Our target is the bifunctional inhibitor/plant lipid transfer protein/seed storage helical domain-containing protein from Mesangiospermae.

Target sequence: MKMMMRGIMGWMVVMMMMMSYGVEVASAQLSNAQCHEERRIGLNACKPVLIGMPPSAACCQRVRVTHVQCVCQAITPKLAAYIDLKRAIPLIQGCGRRVPRHFKCGSITTP

Starting binder: DPEESEAGREFLRDARELLRERIRERLRRNPEGLSEEDIRRLRRGLSDLIAMNLLAAAQQQQQ

This is the structural model for those sequences.
Amino acid sequence: MKMMMRGIMGWMVVMMMMMSYGVEVASAQLSNAQCHEERRIGLNACKPVLIGMPPSAACCQRVRVTHVQCVCQAITPKLAAYIDLKRAIPLIQGCGRRVPRHFKCGSITTP
Amino acid sequence: DPEESEAGREFLRDARELLRERIRERLRRNPEGLSEEDIRRLRRGLSDLIAMNLLAAAQQQQQ
């Protein structure tokens, strides 16, 4: 039974180190969960666009602060089929966020 | 790639749910249903909503 006491102590130290690393990673870079939440907040802020209203100030604020990495990772080929670039680029630039030419974002590339 | 598909699937699900909520609200106020023009406008609005929230490109030199 003497070996069980030493194995338990080593295992607890490994567990504590694993917990510390998890916290550090979350603070250094946006996680998938943080990106999902960021996309959700933007989607709800821009909801009036769904019925043809122009983007509100709150919608545009979210468009300006949303991390490009978080939105581009969501643009699959299936989702890209919903996007009309001729309509989308002026709407986004009207909110004050620049859309570069030849910018690759997931499955789309801007002209 | 399941991880890439998962992010897109989650977003599309959330956007479609907002559309469903809007349609339910419209039908409560106007039980006669949606016209062809209403459907076209909602489809366009969904496209714009998705684009606004997913094609928000930041200039990488500015950010």
């Amino acid at each position: 039974m003497k070996m069980m006491m030493r194995g338990i102590m080593g295992w607890m130290v490994v567990m504590m180190m694993m917990m510390s690393y998890g916290v550090e990673v979350a603070s250094a870079q946006l996680s998938n969960a943080q990106c999902h939440e960021e996309r959700r907040i933007g989607l709800n802020a821009c909801k009036p666009v769904l019925i043809g209203m122009p983007p509100s100030a709150a919608c545009c604020q979210r468009v300006r602060v949303t991390h490009v990495q978080c939105v581009c990772q969501a643009i699959t080929p299936k989702l890209a089929a919903y996007i009309d670039l001729k309509r989308a680029i002026p709407l986004i630039q009207g909110c004050g966020r620049r859309v570069p030419r030849h910018f690759k974002c997931g499955s789309i590339t801007t002209p | 790639d399941p991880e890439e598909s998962e992010a897109g699937r989650e977003f599309l699900r959330d956007a479609r749910e907002l559309l469903r909520e809007r349609i339910r609200e419209r039908l409560r106020r106007n039980p006669e249903g949606l016209s062809e023009e209403d459907i076209r406008r909602l489809r366009r609005g969904l496209s714009d909503l998705i684009a606004m929230n997913l094609l928000a490109a930041a200039q990488q030199q500015q950010q």

Nothing here is measured; every structure and outcome is a computed prediction.

## Candidate 1: G8V and A57Q

Our template, the best design so far, is initially the starting binder. We make G8V in its first helix, beside target A74, T76 and L79, and A57Q in its second, where alanine grazes target V68. Carrying both, the binder is predicted to be severely impaired in binding. No reliable pose emerges, so crowding is only a guess.

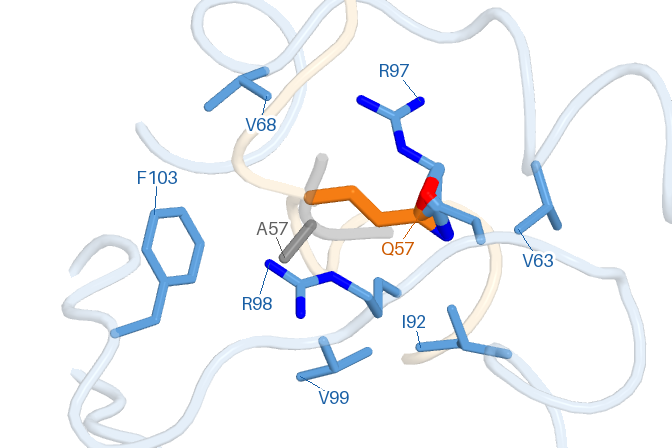
A57Q near target V63, V68 and F103, with the old side chain gray, the new one orange and target residues blue. Only one of the repeated predictions is pictured each time, with dashes for its possible hydrogen bonds; a bond that most other predictions lack is treated as absent in the text.

## Candidate 2: L42I and N53H

Binder L42 only brushes target L50, while N53 rests against target G42, L43 and C46 and hydrogen-bonds to the L43 backbone. With L42I and N53H, we see a predicted regression from the template. The binder cannot be placed with confidence. Histidine may fail to reproduce that bond, but either substitution could be responsible.

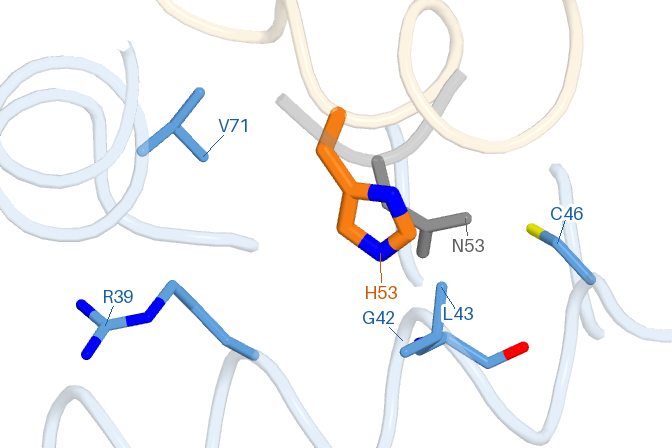
N53H beside target G42, L43 and C46.

## Candidate 3: R16M

R16M replaces a first-helix arginine that hydrogen-bonds to target Y82. The computed consequence for complex formation is essentially nil. Methionine finds no lasting partner, which suggests the bond is dispensable. When candidates tie, we keep the template.

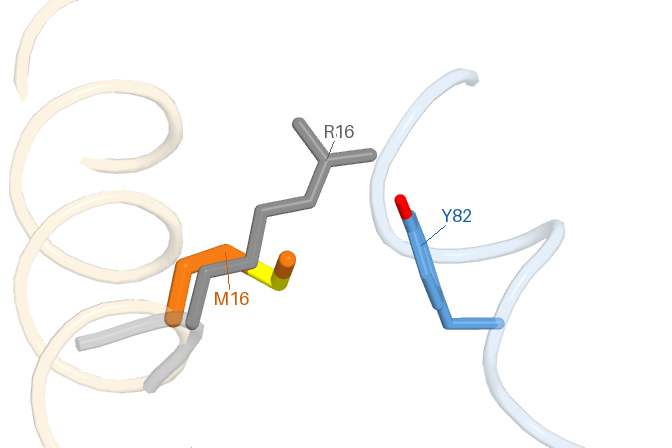
R16M beside target Y82.

## Candidate 4: L18F and A51Q

Binder L18 lies against target L43 and K47, and A51 against target I83 and A88. Were the binder to take on L18F and A51Q, we would expect a loss of binding. Phenylalanine adds target N44 and glutamine bonds to the target's D84 backbone, but binder I50, M52 and L54 each lose a contact. Perhaps the added bulk unseats the second helix.

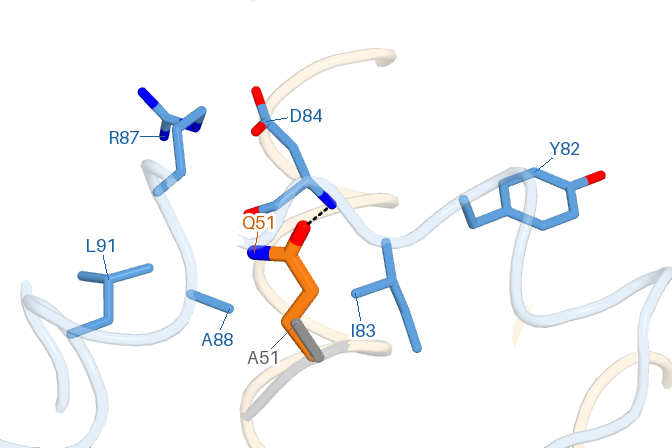
A51Q among target I83, D84 and A88.

## Candidate 5: S47E

In the binder's second helix, S47 hydrogen-bonds to the backbone of target Y82. S47E makes predicted binding little different. Glutamate leans on Y82 and forms a salt bridge with target R87, apparently trading one polar interaction for another of similar worth.

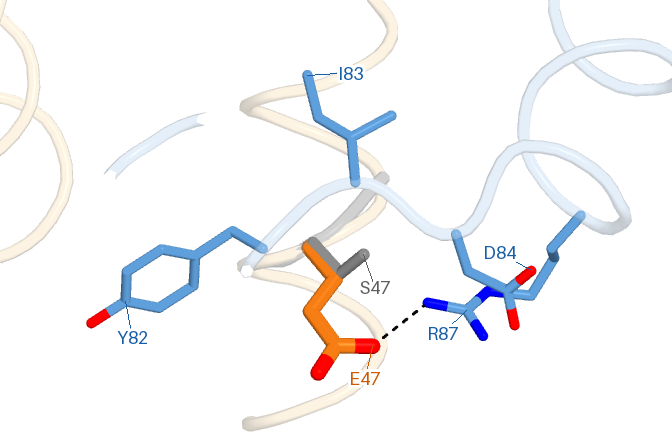
S47E near target Y82 and R87.

## Candidate 6: M52I

Further along, binder M52 touches target P55, L91 and I92. Carrying M52I, the binder is expected to attach more firmly, and this becomes our template. Isoleucine keeps those partners and adds target C46. Its branched, less flexible side chain probably fits this hydrophobic pocket more snugly.

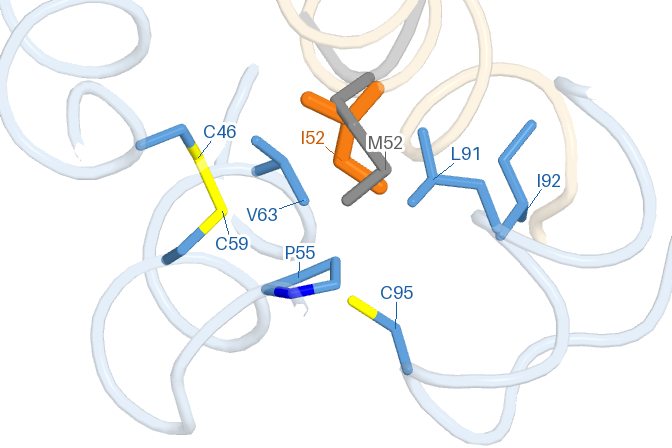
M52I among target C46, P55, L91 and I92.

## Candidate 7: I52A and N53L

Now I52A shortens that isoleucine, and N53L replaces the asparagine bonded to target L43's backbone. Relative to the template, modelled binding is greatly impaired. Alanine scarcely reaches target V63 and I92; leucine still meets target G42 and L43, but its side chain cannot hydrogen-bond. An emptied pocket and a lost bond may both contribute.

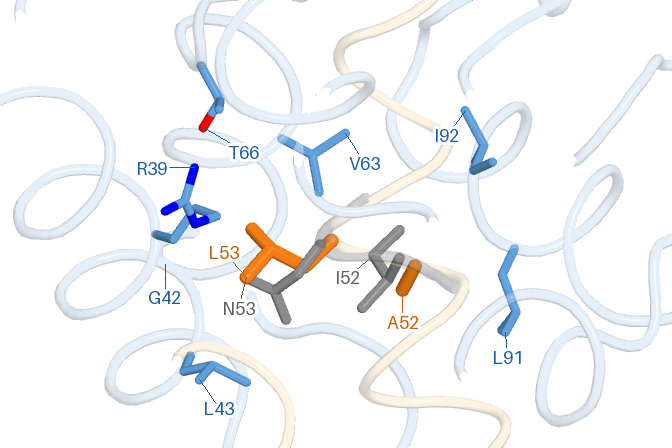
I52A and N53L with target G42, L43, V63 and I92.

## Candidate 8: L54F and A57M

Binder L54 sits against target V71, I75 and L79, while A57 skims target V63, T66, V68 and V71. L54F with A57M is a predicted step back. Phenylalanine adds target R39 and A74, and methionine settles against V63, T66 and V71, yet binder E10 loses its salt bridge to R39. The larger side chains may displace useful interactions.

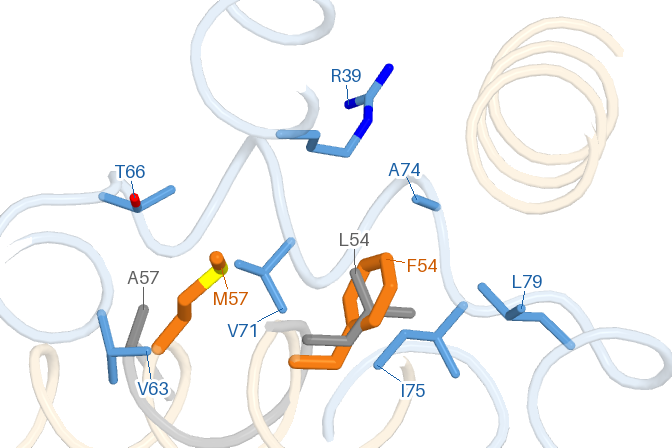
L54F and A57M among target R39, T66, V71 and I75.

## Candidate 9: E3N

E3N alters the binder's opening loop, where glutamate lightly touches target T76 and P77. For modelled complex formation, it makes no real difference. Asparagine holds no stable contact, so this side chain probably contributes little.

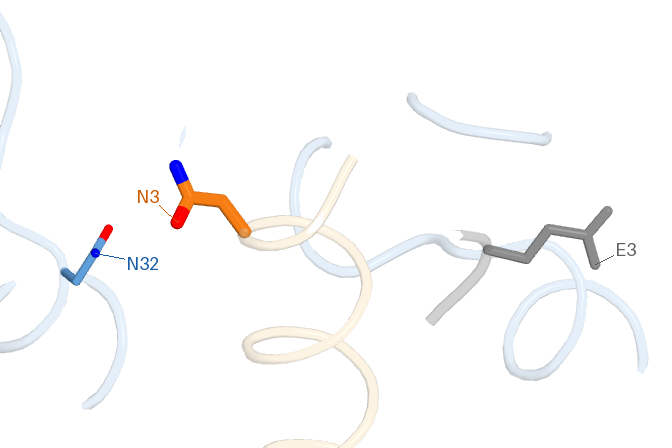
E3N near target N32, with the old binder overlaid on the new pose.

## Candidate 10: S5T and A56G

Binder S5, in the same loop, hydrogen-bonds to target Q73's backbone, and second-helix A56 contacts target V63 and I92. Were we to make S5T and A56G, predicted binding would improve, so both enter the template. Threonine keeps the bond and adds target T76. Glycine makes little contact, but binder I52, L54 and A57 gain target V63, A74 and V71, respectively. The benefit could come from threonine's extra methyl, a closer-seated helix, or both.

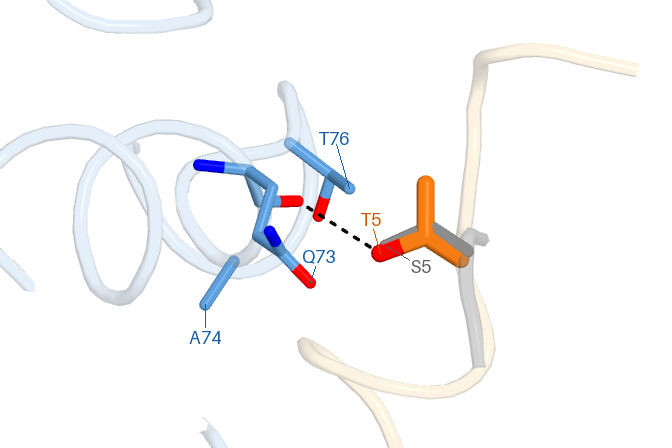
S5T beside target Q73, A74 and T76.

## Candidate 11: D48F

Binder D48 forms a salt bridge with target R87 and touches target L91. D48F makes computed binding weaker. The ring contacts both residues but cannot pair with arginine's charge, and binder A51 and I52 lose target A88 and I92. Lost charge pairing and disturbed packing are plausible causes.

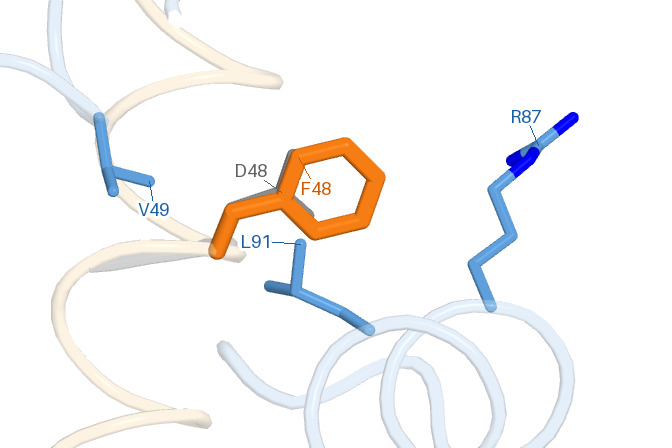
D48F beside target R87 and L91.

## Candidate 12: A7Y

Back in the first helix, binder A7 nestles against target Q73 and A74. Carrying A7Y, the binder is predicted to hold less firmly. Tyrosine keeps A74 and reaches target C35, but binder T5 loses its contacts and F11 loses target L79. The ring seems too large to leave its neighbours in place.

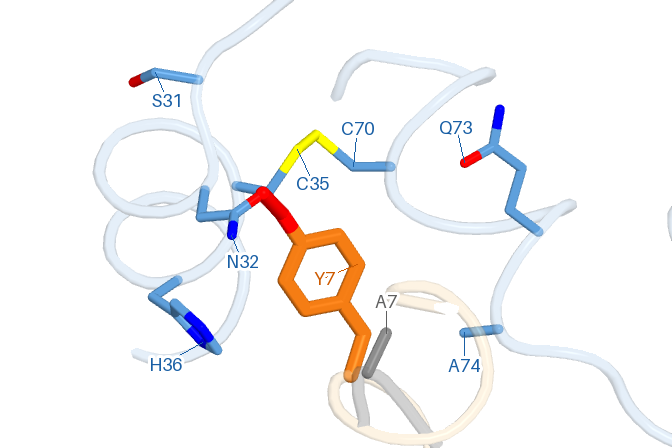
A7Y among target C35, Q73 and A74.

## Candidate 13: A58I and Q59S

Late in the second helix, binder A58 touches the target's strand residues F103 and C105, and Q59 touches target V99, P100 and F103. Carrying A58I and Q59S, the binder shows improved predicted binding, and we carry both forward. Isoleucine covers all of those partners, while serine meets target R97. Better hydrophobic coverage is a likely reason, though we cannot separate the two substitutions.

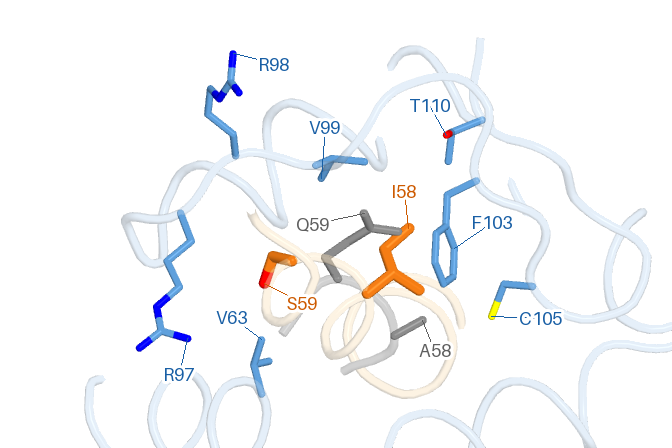
A58I and Q59S with target R97, V99, F103 and C105.

## Candidate 14: L18I and L55P

Binder L18 contacts target L43 and K47, and L55 now lies against target I75, I83, C105 and I108. L18I with L55P gives a large computed regression. Isoleucine keeps its predecessor's partners, whereas proline touches only target V71. Proline is the likelier cause, since it lacks the backbone hydrogen that a helix relies on.

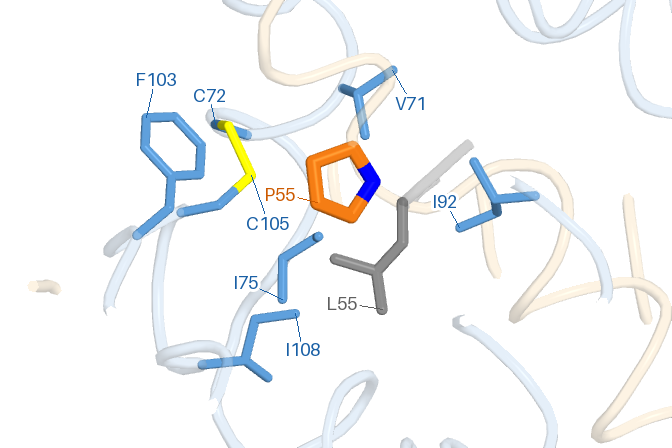
L55P among target V71, I75, C105 and I108.

## Candidate 15: S59A

S59A removes the hydroxyl from a serine resting on target R97. The predicted effect on complex formation is negligible. Alanine keeps that contact, suggesting the hydroxyl is unnecessary.

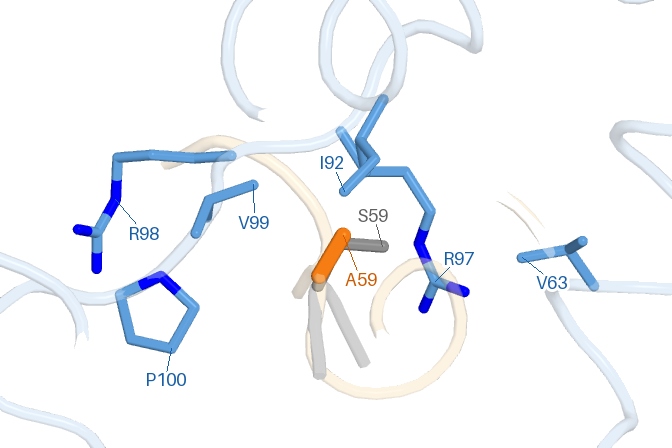
S59A near target R97, R98 and V99.

## Candidate 16: E4G and E10A

Binder E4 forms a salt bridge with target K78; E10 forms another with target R39 and hydrogen-bonds to target H36. Were the binder to adopt E4G and E10A, expected binding would stay about level. Only glancing contacts remain at both positions. These charge pairs may be worth little because water competes for them.

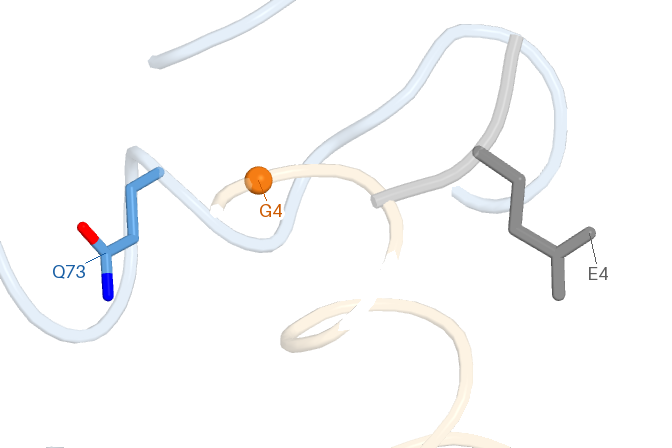
E4G near target Q73, with the old binder overlaid on the new pose.

## Candidate 17: I50V and A57S

Binder I50 contacts target L79, Y82 and I83, and A57 contacts target V68. Together, I50V and A57S leave predicted binding much the same. Valine gives up Y82, while serine adds target T66 and a hydrogen bond to target V63's backbone, a bond that binder Q60 loses. Gains and losses may simply cancel.

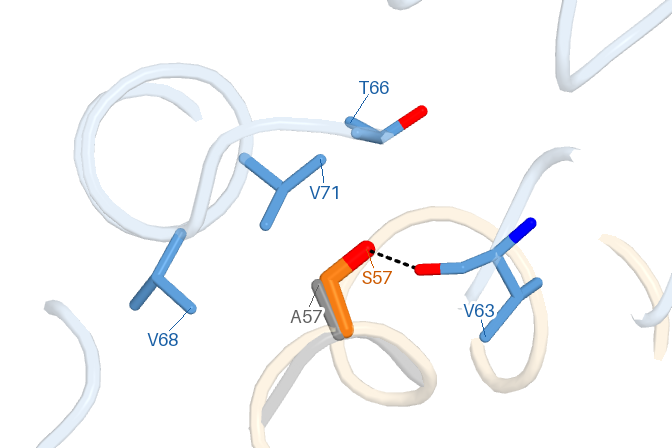
A57S among target V63, T66 and V68.

## What this target wants

Our best design is candidate 13, which carries S5T, M52I, A56G, A58I and Q59S and is predicted to bind far better than the start, with a confidently modelled interface.

Final binder: DPEETEAGREFLRDARELLRERIRERLRRNPEGLSEEDIRRLRRGLSDLIAINLLGAISQQQQ

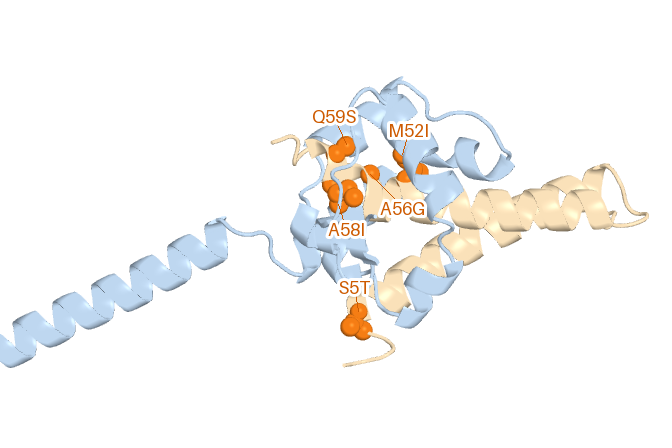
The final complex, with the target pale blue, the binder pale orange and side chains that differ from the start as orange spheres.

So what do the predictions favor? Chiefly, a closely fitted hydrophobic face on the binder's second helix. Isoleucine at 52, between target C46, P55 and L91, has the clearest support. Binder L49, I50, L54 and L55 extend that face, and I58 covers target F103 and C105, while first-helix F11, L12 and L18 lie over target L43, L79 and Y82. Binder T5 with G56, and I58 with S59, are favored as pairs.

Among the binder's polar residues, the predictions favor aspartate at 48, opposite target R87, and, less certainly, asparagine at 53 for its backbone bond. Positions 3, 4, 10, 16, 47 and 59 tolerate the substitutions tried.

They argue against bulk at binder position 7 and, from paired substitutions only, against enlarging 8, 51 or 54, long side chains at 57, alanine at 52 and proline at 55. An added contact appears useful only when the surrounding interface stays seated.